Student: The target is the polymer-forming cytoskeletal protein from Kaustia mangrovi, or possibly one domain of it.

Target sequence: MTETLSAPRRFEESTRLLGTVSGNASIAPEVHFELDGTVTGDLTVERGAHAVIRGMVTGKLINLGGEVTVAGRVGSVIDTDPAHRTTLEPSAHVNGTAA

Starting minibinder: SNESEEAMVRLQETADEVIERVAKRKGKRTPASLLRYGRIAHDLAWDAWMNREYESFESELESELEAA

Tutor: Every structure and binding effect here comes from computation rather than measurement.

Student: What does Glu5Lys+Asp43Asn do to the binder?

Tutor: Predicted binding is greatly reduced. In the parent, the best design so far, Glu5 on helix 1 rests against the target's Thr40, and Asp43 on helix 2 forms a salt bridge with the target's Arg73. The new design cannot be placed reliably. Neutralizing Asp43 is a plausible cause, though the charge reversal at position 5 may also matter.

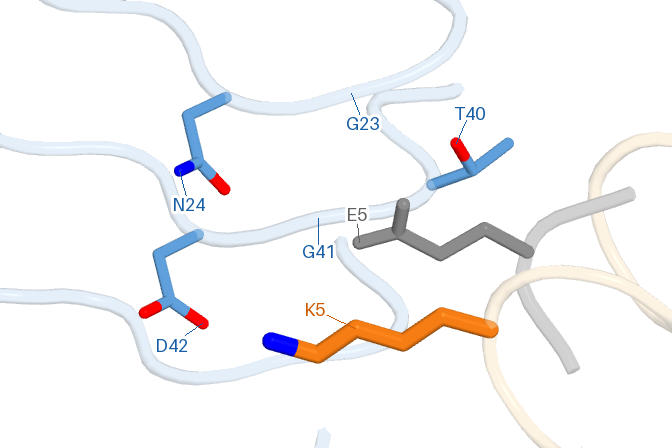
Glu5Lys near the target's Thr40, with the old side chain gray, the new one orange and target residues blue. Each close-up shows one of several predicted models, with close polar atoms joined by dashes; a bond that most other predictions lack is treated as absent in the text.

Student: And Val9Ala+Asp16Thr+Asp43Glu?

Tutor: Predicted binding is sharply reduced, with no dependable pose. The parent's Val9 touches the target's Ser22, and its Asp16 hydrogen-bonds to the target's Thr2, both from helix 1. Alanine offers less packing surface, threonine branches near the backbone, and glutamate moves the charge at 43 outward. Any of these could disturb the fit.

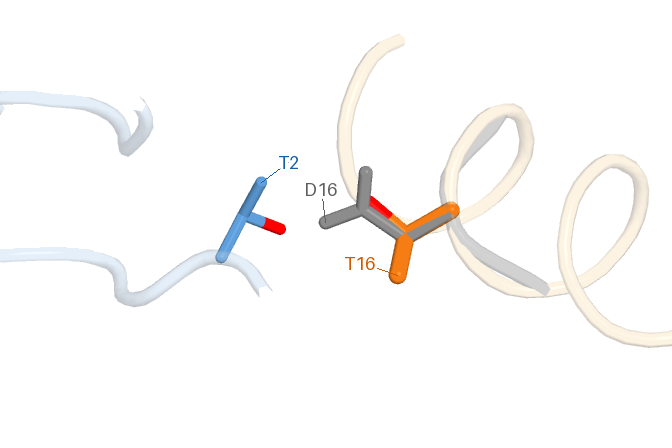
Asp16Thr overlaid on the parent's pose, with the target's Thr2.

Student: What about Val9Ile+Glu20Tyr?

Tutor: Predicted binding is much reduced, and the binder's position becomes uncertain. Isoleucine adds bulk where valine meets the target's Ser22, while tyrosine replaces a helix 1 glutamate that only grazes the target's Met1. Those contacts do little to explain so large a drop.

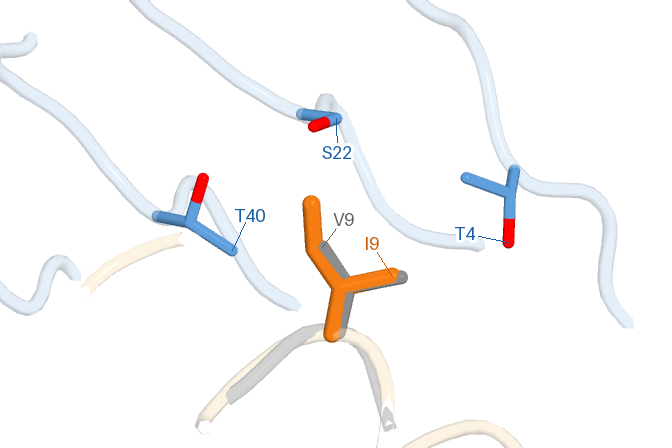
Val9Ile overlaid on the parent's pose, near the target's Thr4, Ser22 and Thr40.

Student: How does Val9Thr+Asp16Gln+His42Asn fare?

Tutor: Predicted binding is reduced, and no trustworthy arrangement emerges. The parent's His42, on helix 2, lies against the target's Gly37 and Met56, a surface asparagine may cover less well. The design also makes position 9 polar and alters the hydrogen-bond partner of the target's Thr2, so the cause stays open.

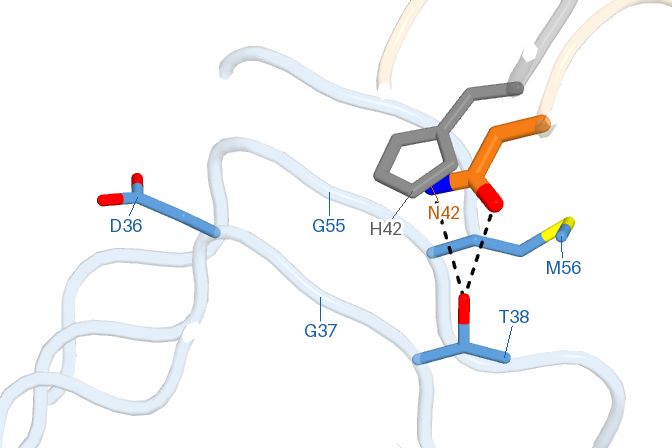
His42Asn beside the target's Gly37, Gly55 and Met56.

Student: What happens with Val9Gln+Leu35Asp+Trp49Gln?

Tutor: Predicted binding is heavily reduced. On helix 2, the parent's Trp49 packs against the target's Thr58, while Leu35 has no consistent partner. With these and Val9 all turned polar, the design finds no settled position. Lost nonpolar packing is a reasonable guess.

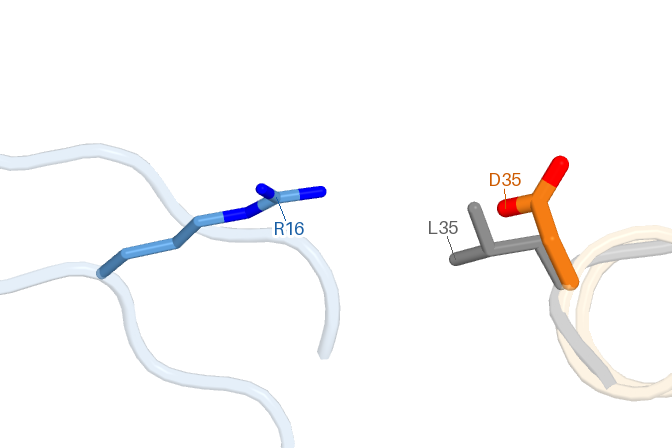
Leu35Asp overlaid on the parent's pose, with the target's Arg16.

Student: And Val9Ile+Met50Gln?

Tutor: Predicted binding is greatly reduced, without a reliable complex. The parent's Met50, on helix 2, merely brushes the target's Asn95. Both designs containing Ile9 fare badly, which suggests limited room beside the target's Ser22, but neither tests that edit alone.

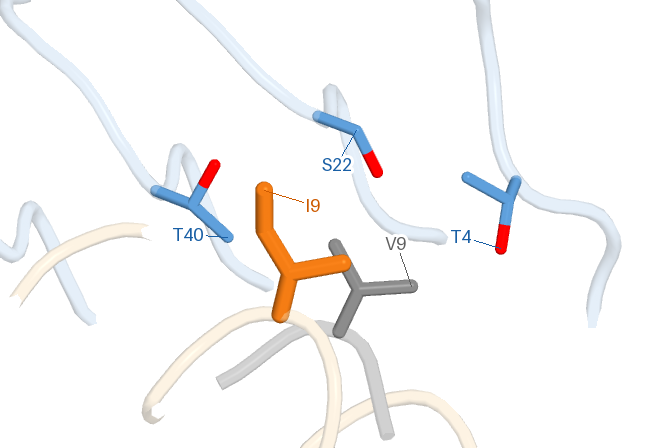
Val9Ile among the target's Thr4, Ser22 and Thr40.

Student: What comes of Gln12Glu+Asp16Asn+Leu35Ile?

Tutor: Predicted binding is reduced. On the binder's helix 1, Glu12 hydrogen-bonds to the target's Thr38, where glutamine simply packed. Asn16 keeps the bond to the target's Thr2, and Ile35, like leucine, makes no lasting contact. The contacts don't account for the decline, and an added hydrogen bond is no guarantee of progress.

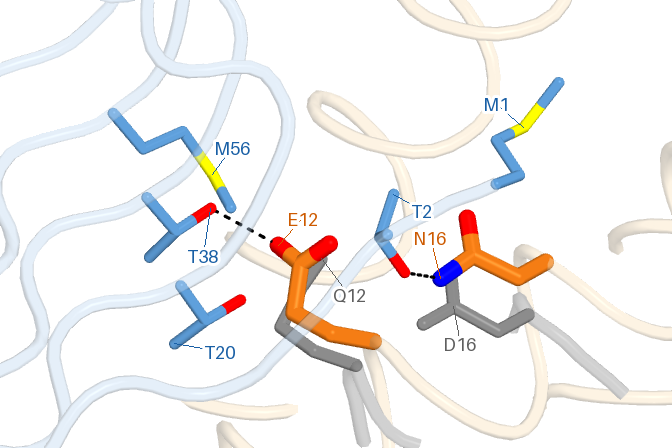
Gln12Glu and Asp16Asn with the target's Thr2, Thr20 and Thr38.

Student: What about Gln12Phe+Leu35Lys+Met50Arg?

Tutor: Predicted binding is strongly reduced, and the pose is unresolved. Phenylalanine may be too bulky where Gln12 meets the target's Thr38. The other edits add positive charge to helix 2, which could be unwelcome near the target's Arg73.

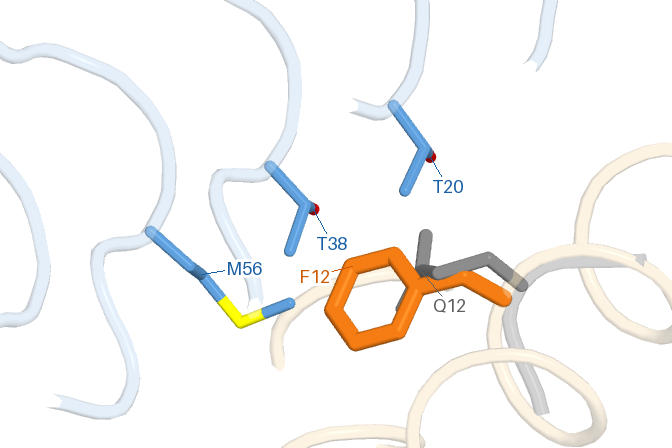
Gln12Phe overlaid on the parent's pose, near the target's Thr20, Thr38 and Met56.

Student: How about Glu5Val+Asp43Gly?

Tutor: Predicted binding is greatly reduced, with no credible placement. Valine replaces the glutamate lying against the target's Thr40. Glycine cannot make the salt bridge to the target's Arg73 and also tends to loosen helices, so it may cost twice.

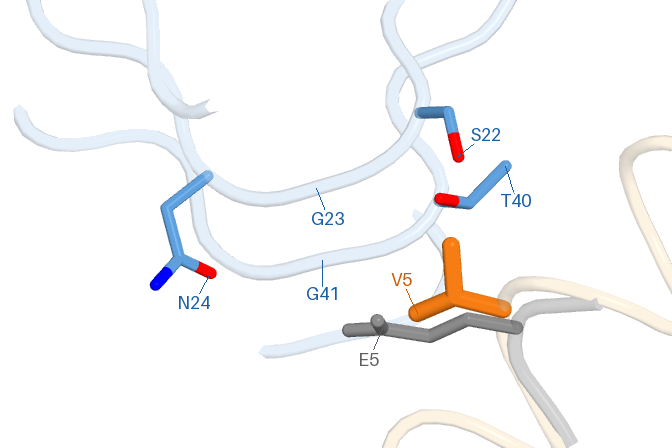
Glu5Val overlaid on the parent's pose, near the target's Ser22, Gly23 and Thr40.

Student: And Glu5Asn+Gln12Thr?

Tutor: Predicted binding is improved, and this design becomes the parent. The binder's Asn5 still rests on the target's Thr40, while Thr12 keeps the packing against Thr38 and adds a hydrogen bond to Thr20. On helix 2, Arg39 gains a bond to the backbone of the target's Ser91, and Trp46 gains contact with the target's Val57. Shorter polar side chains may let the helices settle better, though the credit belongs to the pair.

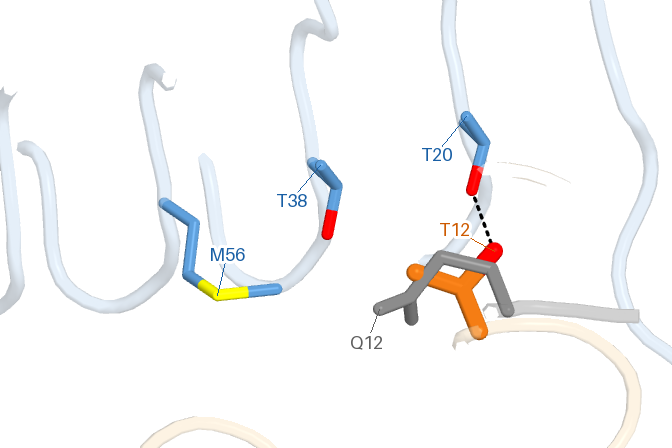
Gln12Thr with the target's Thr20, Thr38 and Met56.

Student: What does Asp16Tyr+Arg21Glu+His42Phe do?

Tutor: Predicted binding is improved, so all three edits carry forward. Where Asp16 bonded to the target's Thr2, tyrosine packs against Thr2 and Gly19 and hydrogen-bonds to Thr20 and the Gly19 backbone. The binder's Phe42 covers the target's Gly37, Gly55 and Met56, whereas this parent's histidine touched only Met56.

Glycines leave backbone exposed for flat rings to lie on, which may explain the gain. The binder's Asn5 also picks up a bond to the target's Thr40 backbone. Position 21, on helix 1, has no regular contact before or after.

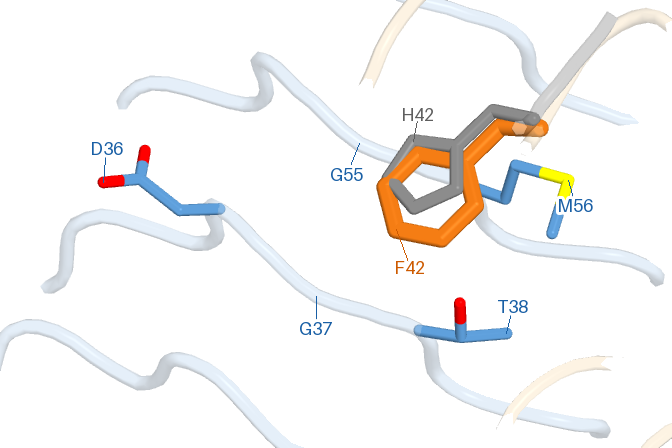
His42Phe beside the target's Gly37, Gly55 and Met56.

Student: What happens with Leu35Val+Arg39Asn+Asp43Gln?

Tutor: Predicted binding is sharply reduced, and the binder has no dependable placement. The parent's Leu35 only skims the target, but its Arg39 bonds to the backbone of the target's Ala71 and Ser91, and its Asp43 pairs with the target's Arg73. Asparagine probably lacks arginine's reach, and glutamine lacks aspartate's charge.

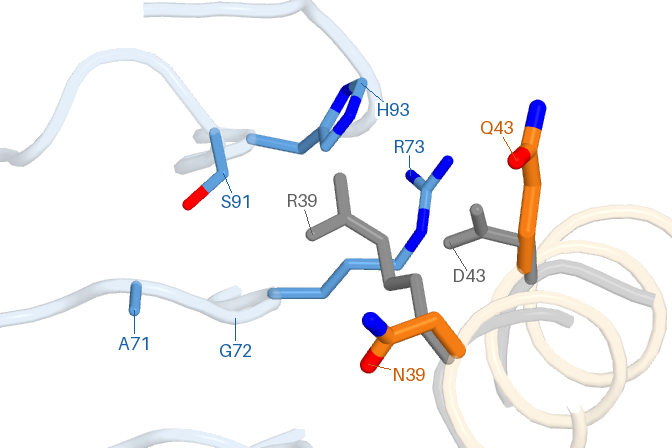
Arg39Asn and Asp43Gln near the target's Ala71, Arg73 and Ser91.

Student: And Arg10Lys+Gly38Arg?

Tutor: Predicted binding is essentially unchanged, so the parent stays. Position 10, on helix 1, remains without a steady partner. On helix 2, Arg38 reaches the target's Leu18, which glycine did not, but also approaches the target's positive Arg16. Packing and repulsion may roughly cancel.

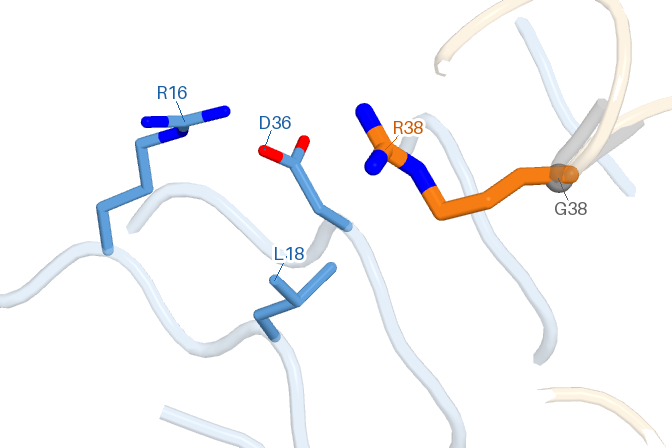
Gly38Arg with the target's Arg16, Leu18 and Asp36.

Student: How does Met8Ser+Arg39Ser fare?

Tutor: Predicted binding is much reduced, leaving the pose uncertain. The parent's Met8, on helix 1, spans the target's Thr40, Met56 and Thr58. Serine is too small to cover that patch, and at position 39 it is unlikely to reach the target's backbone as arginine does. Either loss could be responsible.

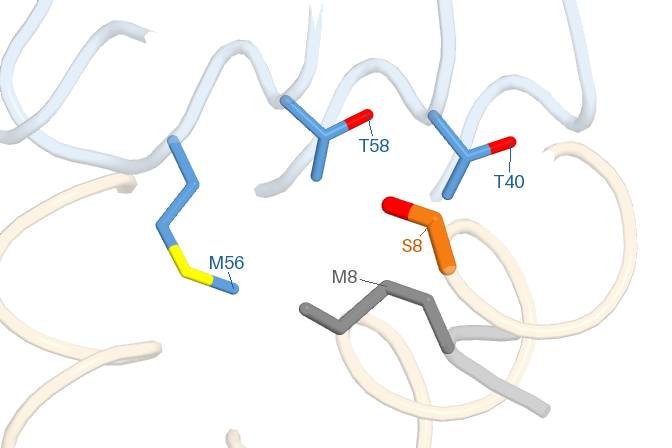
Met8Ser overlaid on the parent's pose, with the target's Thr40, Met56 and Thr58.

Student: What about Gly38Arg+Met50Glu?

Tutor: Predicted binding is improved, making this the new parent. The binder's Arg38 again touches the target's Leu18 near Arg16. Met50 had no stable contact in the previous parent, but Glu50 forms a salt bridge with the target's Arg73 and a hydrogen bond with Asn95. The binder's Asp47 now pairs with Arg73 too, as Asp43 recedes from it. Since Gly38Arg brought no gain alongside Arg10Lys, Glu50 is the likelier contributor.

Helix 1 makes some trades. Tyr16 switches its backbone bond from the target's Gly19 to Leu18, Asn5 loses its bond to the target's Thr40, and Glu13 loses one to the target's Thr4.

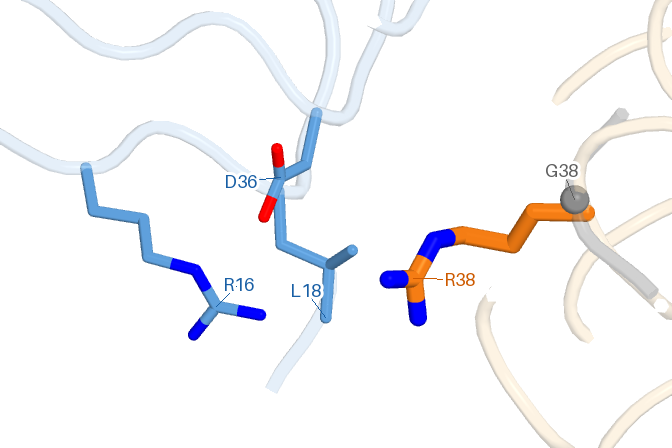
Gly38Arg near the target's Arg16, Leu18 and Asp36.

Student: What comes of Arg38His+Asp43Asn+Glu50Leu?

Tutor: Predicted binding is greatly reduced. The binder's His38 keeps contact with the target's Leu18 without the like-charge pairing, and position 43 still only grazes the target's Arg73. Leu50 touches the target's Ala98 but gives up the links to Arg73 and Asn95. That loss seems the likeliest cause, outweighing new contacts made by the binder's Val9 and Tyr16.

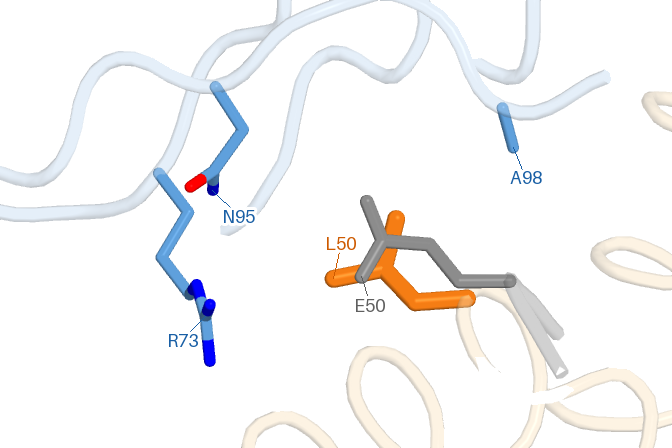
Glu50Leu with the target's Arg73, Asn95 and Ala98.

Student: And Tyr16Phe+Arg39Ile+Asp43Glu?

Tutor: Predicted binding is strongly reduced. The binder's Phe16 lies on the target's Leu18 and Gly19, but leaves Thr2 and has no hydroxyl for the backbone bond. Ile39 loses arginine's now faint contact with the target's Ala71 and Ser91. Glu43 bonds to the target's His93 instead of brushing Arg73, and Thr12 shifts its bond from the target's Thr20 to Thr38. Despite some added contacts elsewhere, the missing hydroxyl may be costly, though no design isolates it.

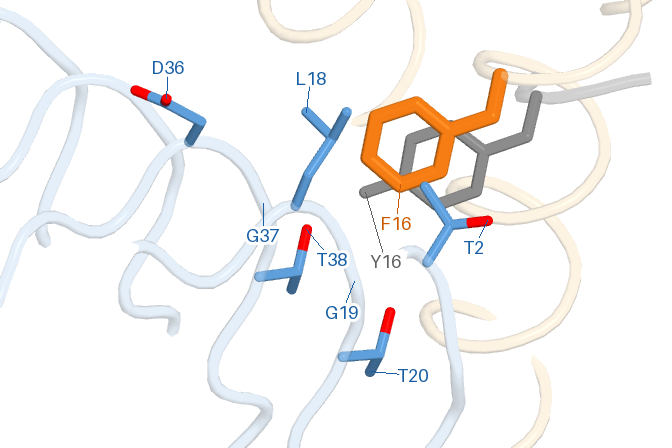
Tyr16Phe with the target's Thr2, Leu18, Gly19 and Thr20.

Student: Which design is best overall?

Tutor: The one carrying Glu5Asn+Gln12Thr+Asp16Tyr+Arg21Glu+Gly38Arg+His42Phe+Met50Glu. Its predicted binding is greatly improved over the start, and its interface is modelled with confidence.

Final sequence: SNESNEAMVRLTETAYEVIEEVAKRKGKRTPASLLRYRRIAFDLAWDAWENREYESFESELESELEAA

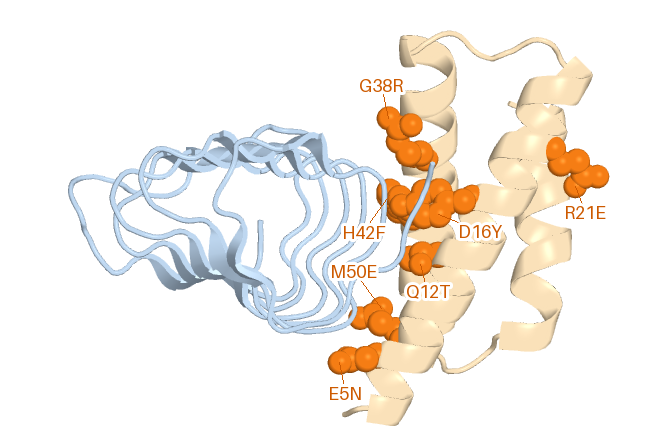
The final complex, with the target pale blue, the binder pale orange and side chains that differ from the start as orange spheres.

Student: What does this target want from a binder?

Tutor: The predictions favor nonpolar cover over the target's Met56 and Thr58, supplied by the binder's Met8, Phe42, Trp46 and Trp49. Trp46 spreads widely, also reaching the target's Arg73 through Gly75, although no design varies it.

Along helix 1, they favor compact side chains: Asn5 at the target's Thr40, Val9 at Ser22, and Thr12 at Thr20 and Thr38. Position 16 suits tyrosine, with a ring to lie on the target's Gly19 and a hydroxyl for hydrogen bonding. On helix 2, they favor acids facing the target's Arg73, here Asp47 and Glu50. Arg38 appears tolerated, with no clear benefit of its own.

They argue against shrinking Met8, making Trp49 polar, putting a bulky ring at 12 or removing the charge at 50. Every design that replaces Val9, Arg39 or Asp43 also has reduced predicted binding, so these are best kept. Because edits always come in groups, the evidence on any single position remains an inference.